Researcher: The target is Protein yippee-like, with this sequence: DYSWDYGRAPPCLMTRSKTFQAYLPSCHRTYSCIHCRAHLANHDELISKSFQGSQGRAYLFNSVVNVGCGPAEERVLLTGLHAVADIYCENCKTTLGWKYEHAFESSQKYKEGKYIIELAHMIKDNGWD

The starting design is a 63-residue minibinder: SKEEMREAIERTLEMLQEIFKMLLKEQKRLKENGEPEDSEKLKAVRLALINLDVIGMALRKLQ

The predicted pose of the binder on its target:
Amino acid sequence: DYSWDYGRAPPCLMTRSKTFQAYLPSCHRTYSCIHCRAHLANHDELISKSFQGSQGRAYLFNSVVNVGCGPAEERVLLTGLHAVADIYCENCKTTLGWKYEHAFESSQKYKEGKYIIELAHMIKDNGWD
Amino acid sequence: SKEEMREAIERTLEMLQEIFKMLLKEQKRLKENGEPEDSEKLKAVRLALINLDVIGMALRKLQ
């Protein structure tokens, strides 16, 4: 009863035969990197499609997988001073967006730890009906 | 022209700063009035604040 393929994620992340570091459960709607198909986020972690109309240019997530962060740099955003880090797909190194590392104004702290991933870098991969 | 686009972006960023100030006041008003953290009104204001950051970063890339 050993019939598993390398590179295919099992249902739920129970057994690792993998092409990237982490797999999201197959029972969840999953966003994946468009370039290498690494799982990036569960739809249940989507906070918002940050830009509507032609379906937003970026999505906001509570948490992600297979995502690396560059150095956090202080930037003055429209809503004030933040430390943000560029983020990239850990598997293929394509740039994805940014992470809010720190908000210096207390009114903006709800952003901390949140990820912005650009829509052009994602596909809907698993669990969508 | 490039100059016209830069000037339009600057005017837009200034207008977005005014919208930021209005949204910040509204967030403060909602919290002081006891609005639940999970209310749709507070979520909408917070989403708009994040969207300002997204738009601002995109516009600055065009400068």

Where do they meet?

Modeller: The target offers a strand surface carrying Leu60, Trp98, Tyr100 and Ile116, bordered by Phe51, a loop running from Leu77 to Thr79, and the helical residues Tyr110 and Lys111. The binder lays helix 2 across this site, while helix 1 reaches the target's Leu78, Thr79 and Ser107. Every effect here reflects how a predicted interface is rated, so structures and outcomes alike are computed, not measured.

Researcher: Would V54Q change how the binder holds the target?

Modeller: Yes, it is predicted to bind far more weakly than the start, which is our reference until a variant outranks it. Binder Val54 rests against the target's Trp98, and with glutamine the binder cannot be placed reliably. A longer, polar side chain probably suits that hydrophobic surface poorly.

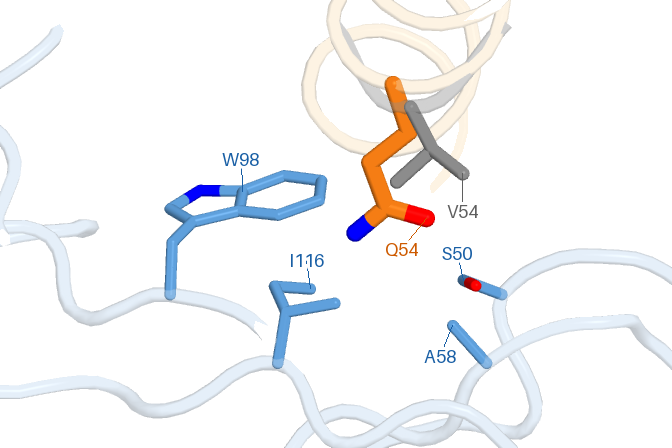
V54Q laid onto the earlier pose, with the old side chain gray, the new one orange, and target residues including Trp98 and Ile116 blue. These views use one predicted model apiece and draw its polar contacts as dashes; only those that persist from model to model count as bonds in the text.

Researcher: Give me a call on D53Q+V54A: keep, cut, or indifferent?

Modeller: Cut; predicted binding worsens greatly. Binder Asp53 hydrogen-bonds to the target's Tyr100 and to both the backbone and side chain of Thr79, and forms a salt bridge with Lys111. Glutamine lacks that charge, while alanine offers target Trp98 less surface than valine. No dependable pose emerges, and either substitution could be responsible.

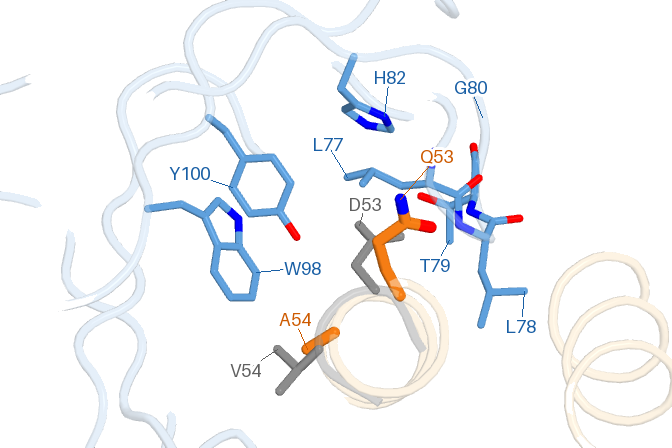
D53Q+V54A laid onto the earlier pose, near target Thr79, Trp98 and Tyr100.

Researcher: So if I introduce R46V+I50L, does binding go down?

Modeller: Yes, it is expected to drop sharply. Binder Arg46 lies against target Tyr110 and hydrogen-bonds to it through its own backbone, while Ile50 nestles among the target's Leu60, Tyr110 and Lys111. Valine shortens one side chain and leucine moves the other's branch point, but the variant's placement is too uncertain to show which matters.

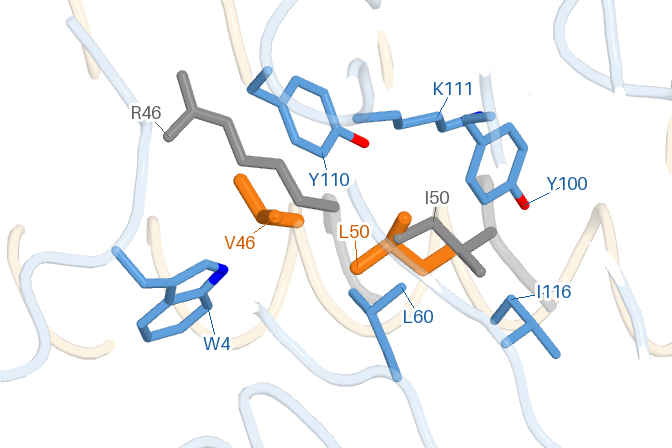
R46V+I50L beside target Leu60, Tyr110 and Lys111.

Researcher: Would F20L leave it binding any differently?

Modeller: Yes, more strongly in the prediction, so this becomes the reference. On binder helix 1, leucine touches target Thr79 just as phenylalanine does. The contacts don't explain the gain, though a smaller side chain may sit more easily against the loop.

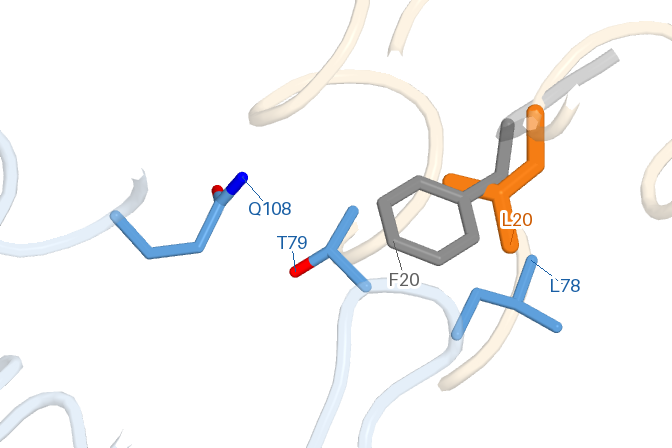
F20L beside target Leu78, Thr79 and Gln108.

Researcher: What is your call on D53N+R60L?

Modeller: Cut; computed binding is far worse, with no trustworthy pose. Asparagine keeps roughly the shape of binder Asp53 but loses the charge that pairs with target Lys111. Leucine cannot replace the hydrogen bond from binder Arg60 to the backbone of target Val76. This step doesn't separate those losses.

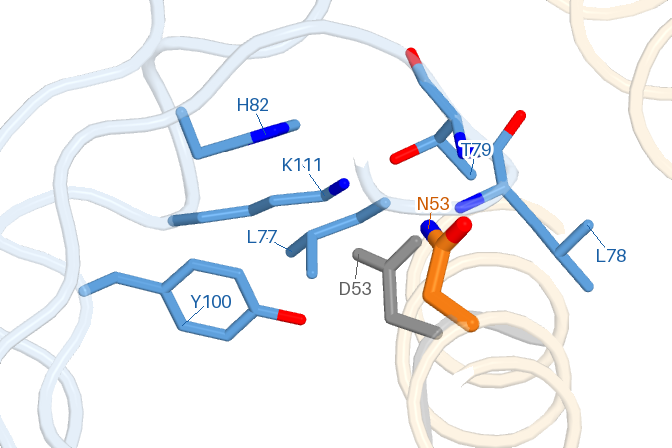
D53N laid onto the earlier pose, near target Thr79, Tyr100 and Lys111.

Researcher: If I introduce D53Y alone, does binding go down?

Modeller: Yes, predicted binding falls steeply, and the binder has no convincing placement. Here position 53 is isolated. A bulky, neutral ring probably cannot reproduce the way a compact carboxylate links the target's Thr79, Tyr100 and Lys111.

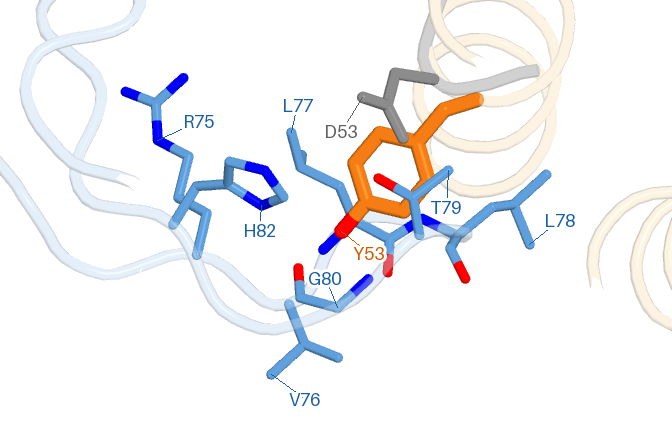
D53Y laid onto the earlier pose, near target Leu77, Thr79 and His82.

Researcher: Would V54T+M57W make a difference?

Modeller: Yes, modelled binding is much weaker. In the reference, binder Val54 touches target Ile116, and binder Met57 lies against target Leu77 and Trp98. Threonine brings a hydroxyl to this hydrophobic patch, and tryptophan replaces a flexible chain with a large, rigid ring. Either might disrupt the fit, but there is no reliable structure to inspect.

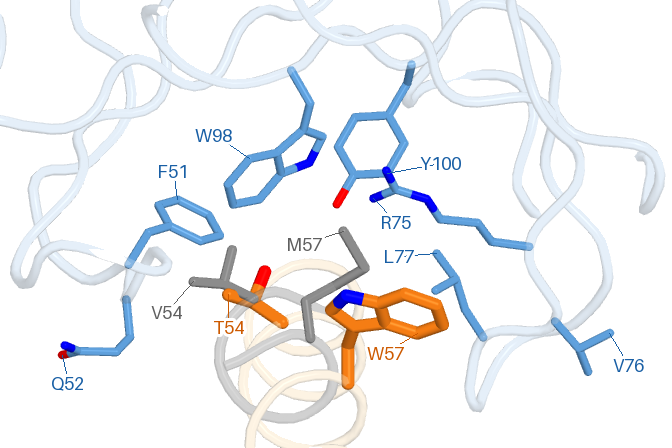
V54T+M57W beside target Phe51, Leu77 and Trp98.

Researcher: Keep, cut, or indifferent on L52F?

Modeller: Cut; predicted binding worsens. Phenylalanine preserves the contact that binder Leu52 makes with target Leu78, but binder Leu16 loses its own contact there. The ring may disturb how the helices share that leucine in this design.

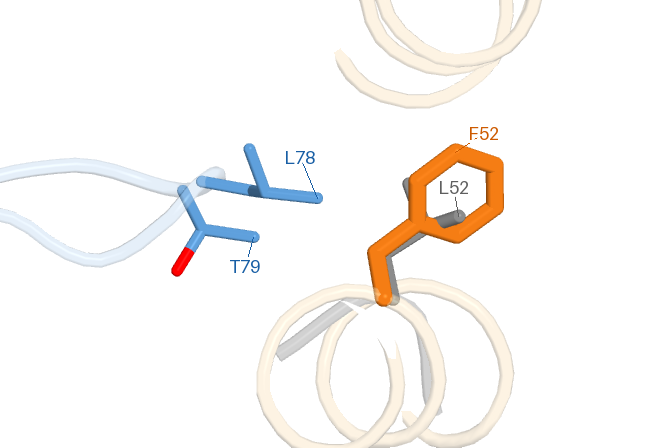
L52F beside target Leu78 and Thr79.

Researcher: Does binding go down with N51I+L52T?

Modeller: Yes, the computed drop is large. Binder position 51 still touches target Phe51, and position 52 still touches target Leu78, so the contacts leave the loss unexplained. Both new residues branch at the beta carbon, which can be unfavorable in a helix, but that is only a possible cause.

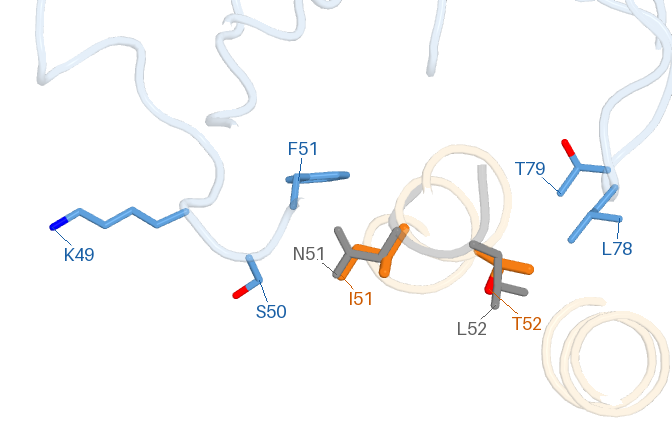
N51I+L52T beside target Phe51 and Leu78.

Researcher: Would I50T bind any differently from the reference?

Modeller: Yes, far more weakly, by prediction. Binder Ile50 reaches the target's Leu60, Tyr100, Tyr110 and Lys111, whereas threonine retains only Leu60. Binder Val54 also loses touch with target Ile116. This pocket seems to need more hydrophobic bulk than a small, polar side chain supplies.

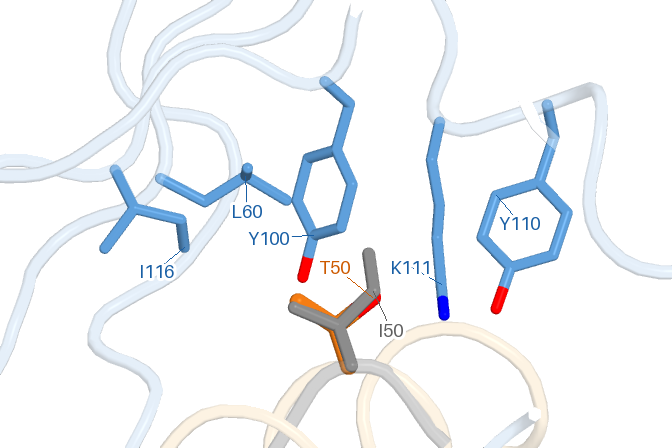
I50T among target Leu60, Tyr100, Tyr110 and Lys111.

Researcher: Give me a call on L23Y+I55Q.

Modeller: Keep; predicted binding improves, and both substitutions join F20L in the reference. Binder position 23 has no consistent target contact before or after, and glutamine gives up the contact between binder Ile55 and target Phe51. The contacts don't account for the gain, and neither substitution can take the credit alone.

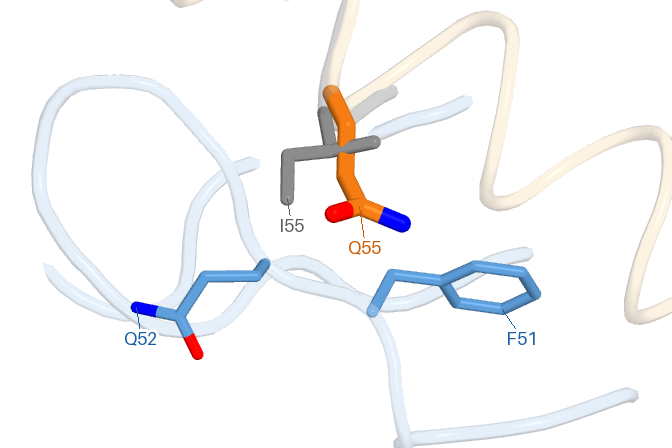
I55Q beside target Phe51 and Gln52.

Researcher: So if I add L20Y+D53Q, does binding go down?

Modeller: Yes, it is expected to fall a long way, and the pose becomes uncertain. Tyrosine puts a ring back beside target Thr79, while glutamine removes the charge facing target Lys111. The earlier steps make the loss of binder Asp53 a likely cause, although tyrosine may contribute.

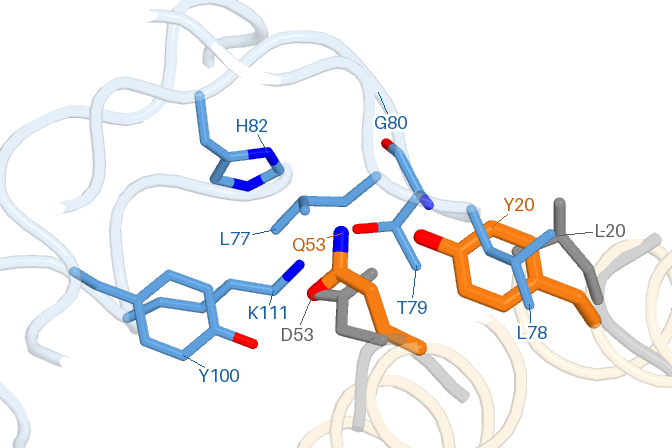
L20Y+D53Q laid onto the earlier pose, near target Thr79, Tyr100 and Lys111.

Researcher: Would L52F change binding on the current reference?

Modeller: No, predicted binding is essentially the same, and leucine stays. Either side chain now only grazes target Leu78. That looser contact may be why a substitution that hurts the earlier design is tolerated in this one.

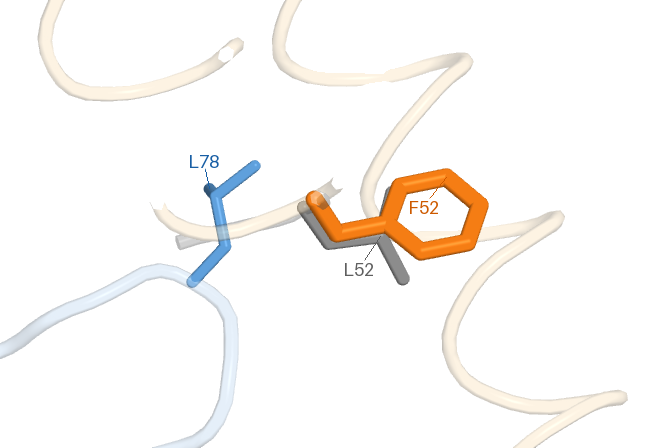
L52F beside target Leu78.

Researcher: Keep, cut, or indifferent on R46G+V54A?

Modeller: Cut; modelled binding worsens. Glycine makes a backbone hydrogen bond to target Tyr110 but has no side chain to lay against it. Binder Val54 touches the target's Phe51, Trp98 and Ile116, whereas alanine reaches only Trp98, and binder Asp53 loses its packing against target Tyr100. New hydrogen bonds, from binder Gln27 to target Gln108 and binder Lys31 to the backbone of target Ser107, apparently don't compensate.

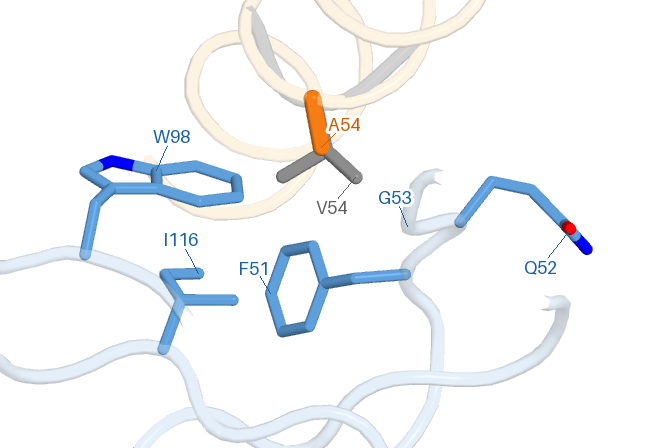
V54A beside target Phe51, Trp98 and Ile116.

Researcher: If I introduce L20Y+N51I, does binding drop?

Modeller: Yes, it drops in the prediction. Tyrosine keeps the contact with target Thr79, and isoleucine settles against target Phe51, which binder Asn51 only brushes. Those contacts offer no clear reason for the loss. Bulk at position 20 or branching at 51 could be the cost.

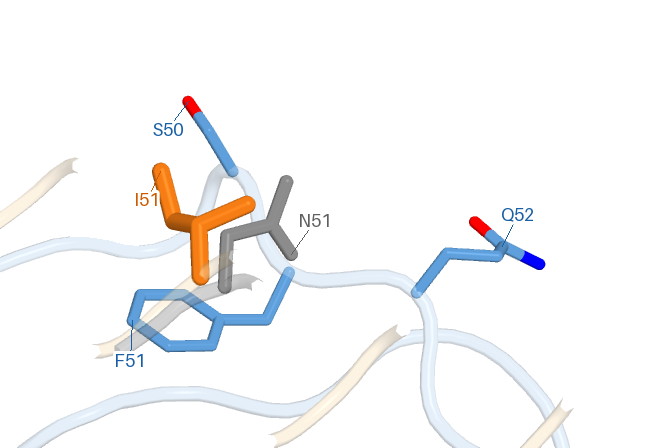
N51I beside target Ser50, Phe51 and Gln52.

Researcher: Would D53L+R60I alter binding?

Modeller: Yes, it is computed to be far weaker, with no credible pose. Both substitutions replace charged groups with hydrocarbon. Leucine cannot make aspartate's polar links to the target's Thr79, Tyr100 and Lys111, nor can isoleucine's side chain hydrogen-bond to the backbone of target Val76. Leaving those partners unsatisfied is a plausible cause.

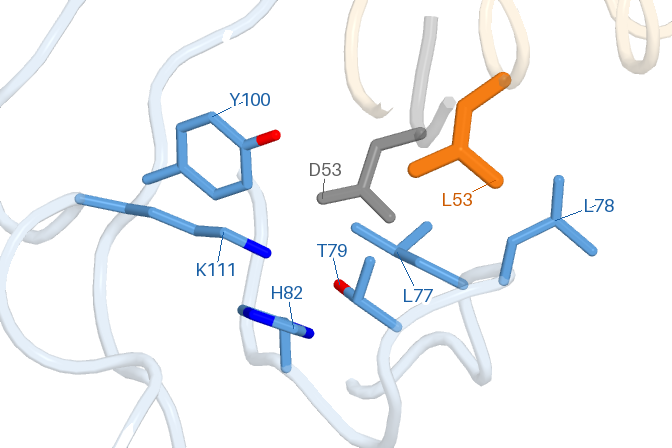
D53L laid onto the earlier pose, near target Thr79, Tyr100 and Lys111.

Researcher: What is the call on I50L+G56W?

Modeller: Cut; predicted binding worsens. Leucine keeps isoleucine's partners and adds target Phe51. Where glycine barely reaches target Leu78, tryptophan lies against Leu77 and Leu78 and hydrogen-bonds to the Val76 backbone. However, binder Leu16 loses target Leu78, and binder Asp53 loses its bond to the backbone of target Thr79. The new contacts may come at the expense of better ones.

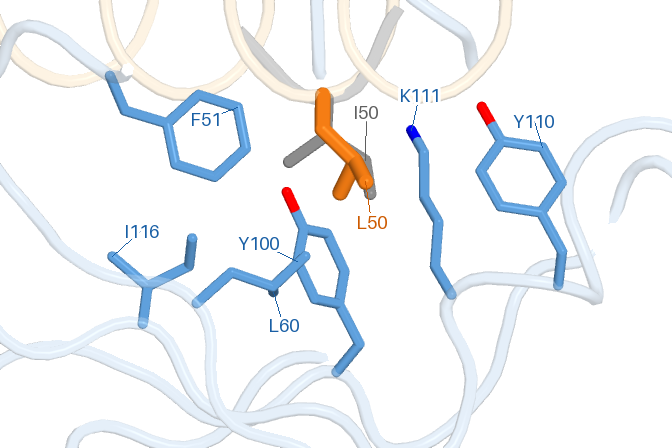
I50L among target Phe51, Leu60, Tyr100 and Tyr110.

Researcher: So if I introduce L20A+R46H, does binding go down?

Modeller: No, it is predicted to go up, and this becomes the reference. Alanine touches target Leu78 instead of Thr79, and histidine takes arginine's place against target Tyr110. Binder Gln17 gains a hydrogen bond to the backbone of target Leu78, and binder Gln27 bonds to the target's Gln108 and Ser107 backbone. A smaller residue may let helix 1 settle closer, though the substitutions aren't separated.

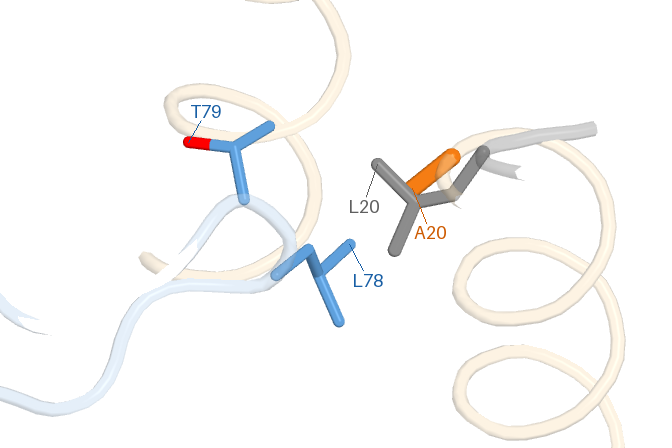
L20A beside target Leu78 and Thr79.

Researcher: Which design ranks highest overall?

Modeller: That one, which carries F20A+L23Y+R46H+I55Q relative to the start. It is predicted to bind far better than the starting design, with a confidently modelled interface. Its sequence is: SKEEMREAIERTLEMLQEIAKMYLKEQKRLKENGEPEDSEKLKAVHLALINLDVQGMALRKLQ

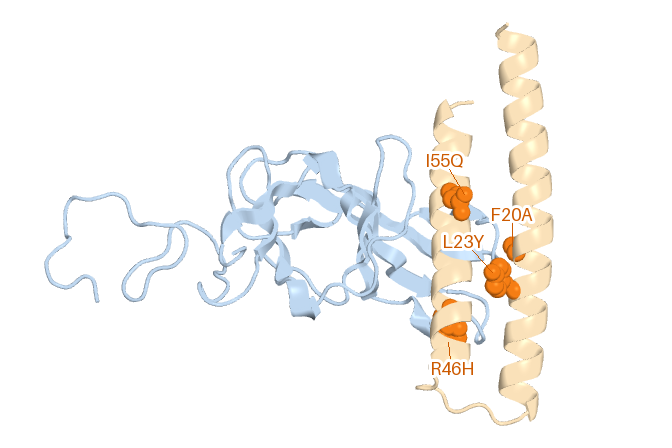
The whole final complex, with the target pale blue, the binder pale orange, and side chains that differ from the start as orange spheres.

Researcher: What does this target want from a binder?

Modeller: The predictions favor a helix with an aspartate set among hydrophobic residues. Binder Asp53 ties together the target's Thr79, Tyr100 and Lys111, and every variant replacing it ranks far lower, although only tyrosine is tried alone. Around it, the best design keeps Ile50 in the pocket by target Leu60 and Tyr110, Val54 against target Phe51 and Ile116, and Met57 against target Leu77 and Trp98.

At the edges, the favored design has histidine at 46 to lie against target Tyr110 and arginine at 60 to reach the backbone of target Val76. On helix 1, it pairs a small residue at 20 with glutamines at 17 and 27 that hydrogen-bond to the target's loops.

The predictions argue against losing the aspartate or putting polar side chains at binder positions 50 and 54. They also suggest caution with large rings at 20, 52, 56 and 57, though most of that evidence comes from paired substitutions, and the effect at 52 depends on the surrounding design.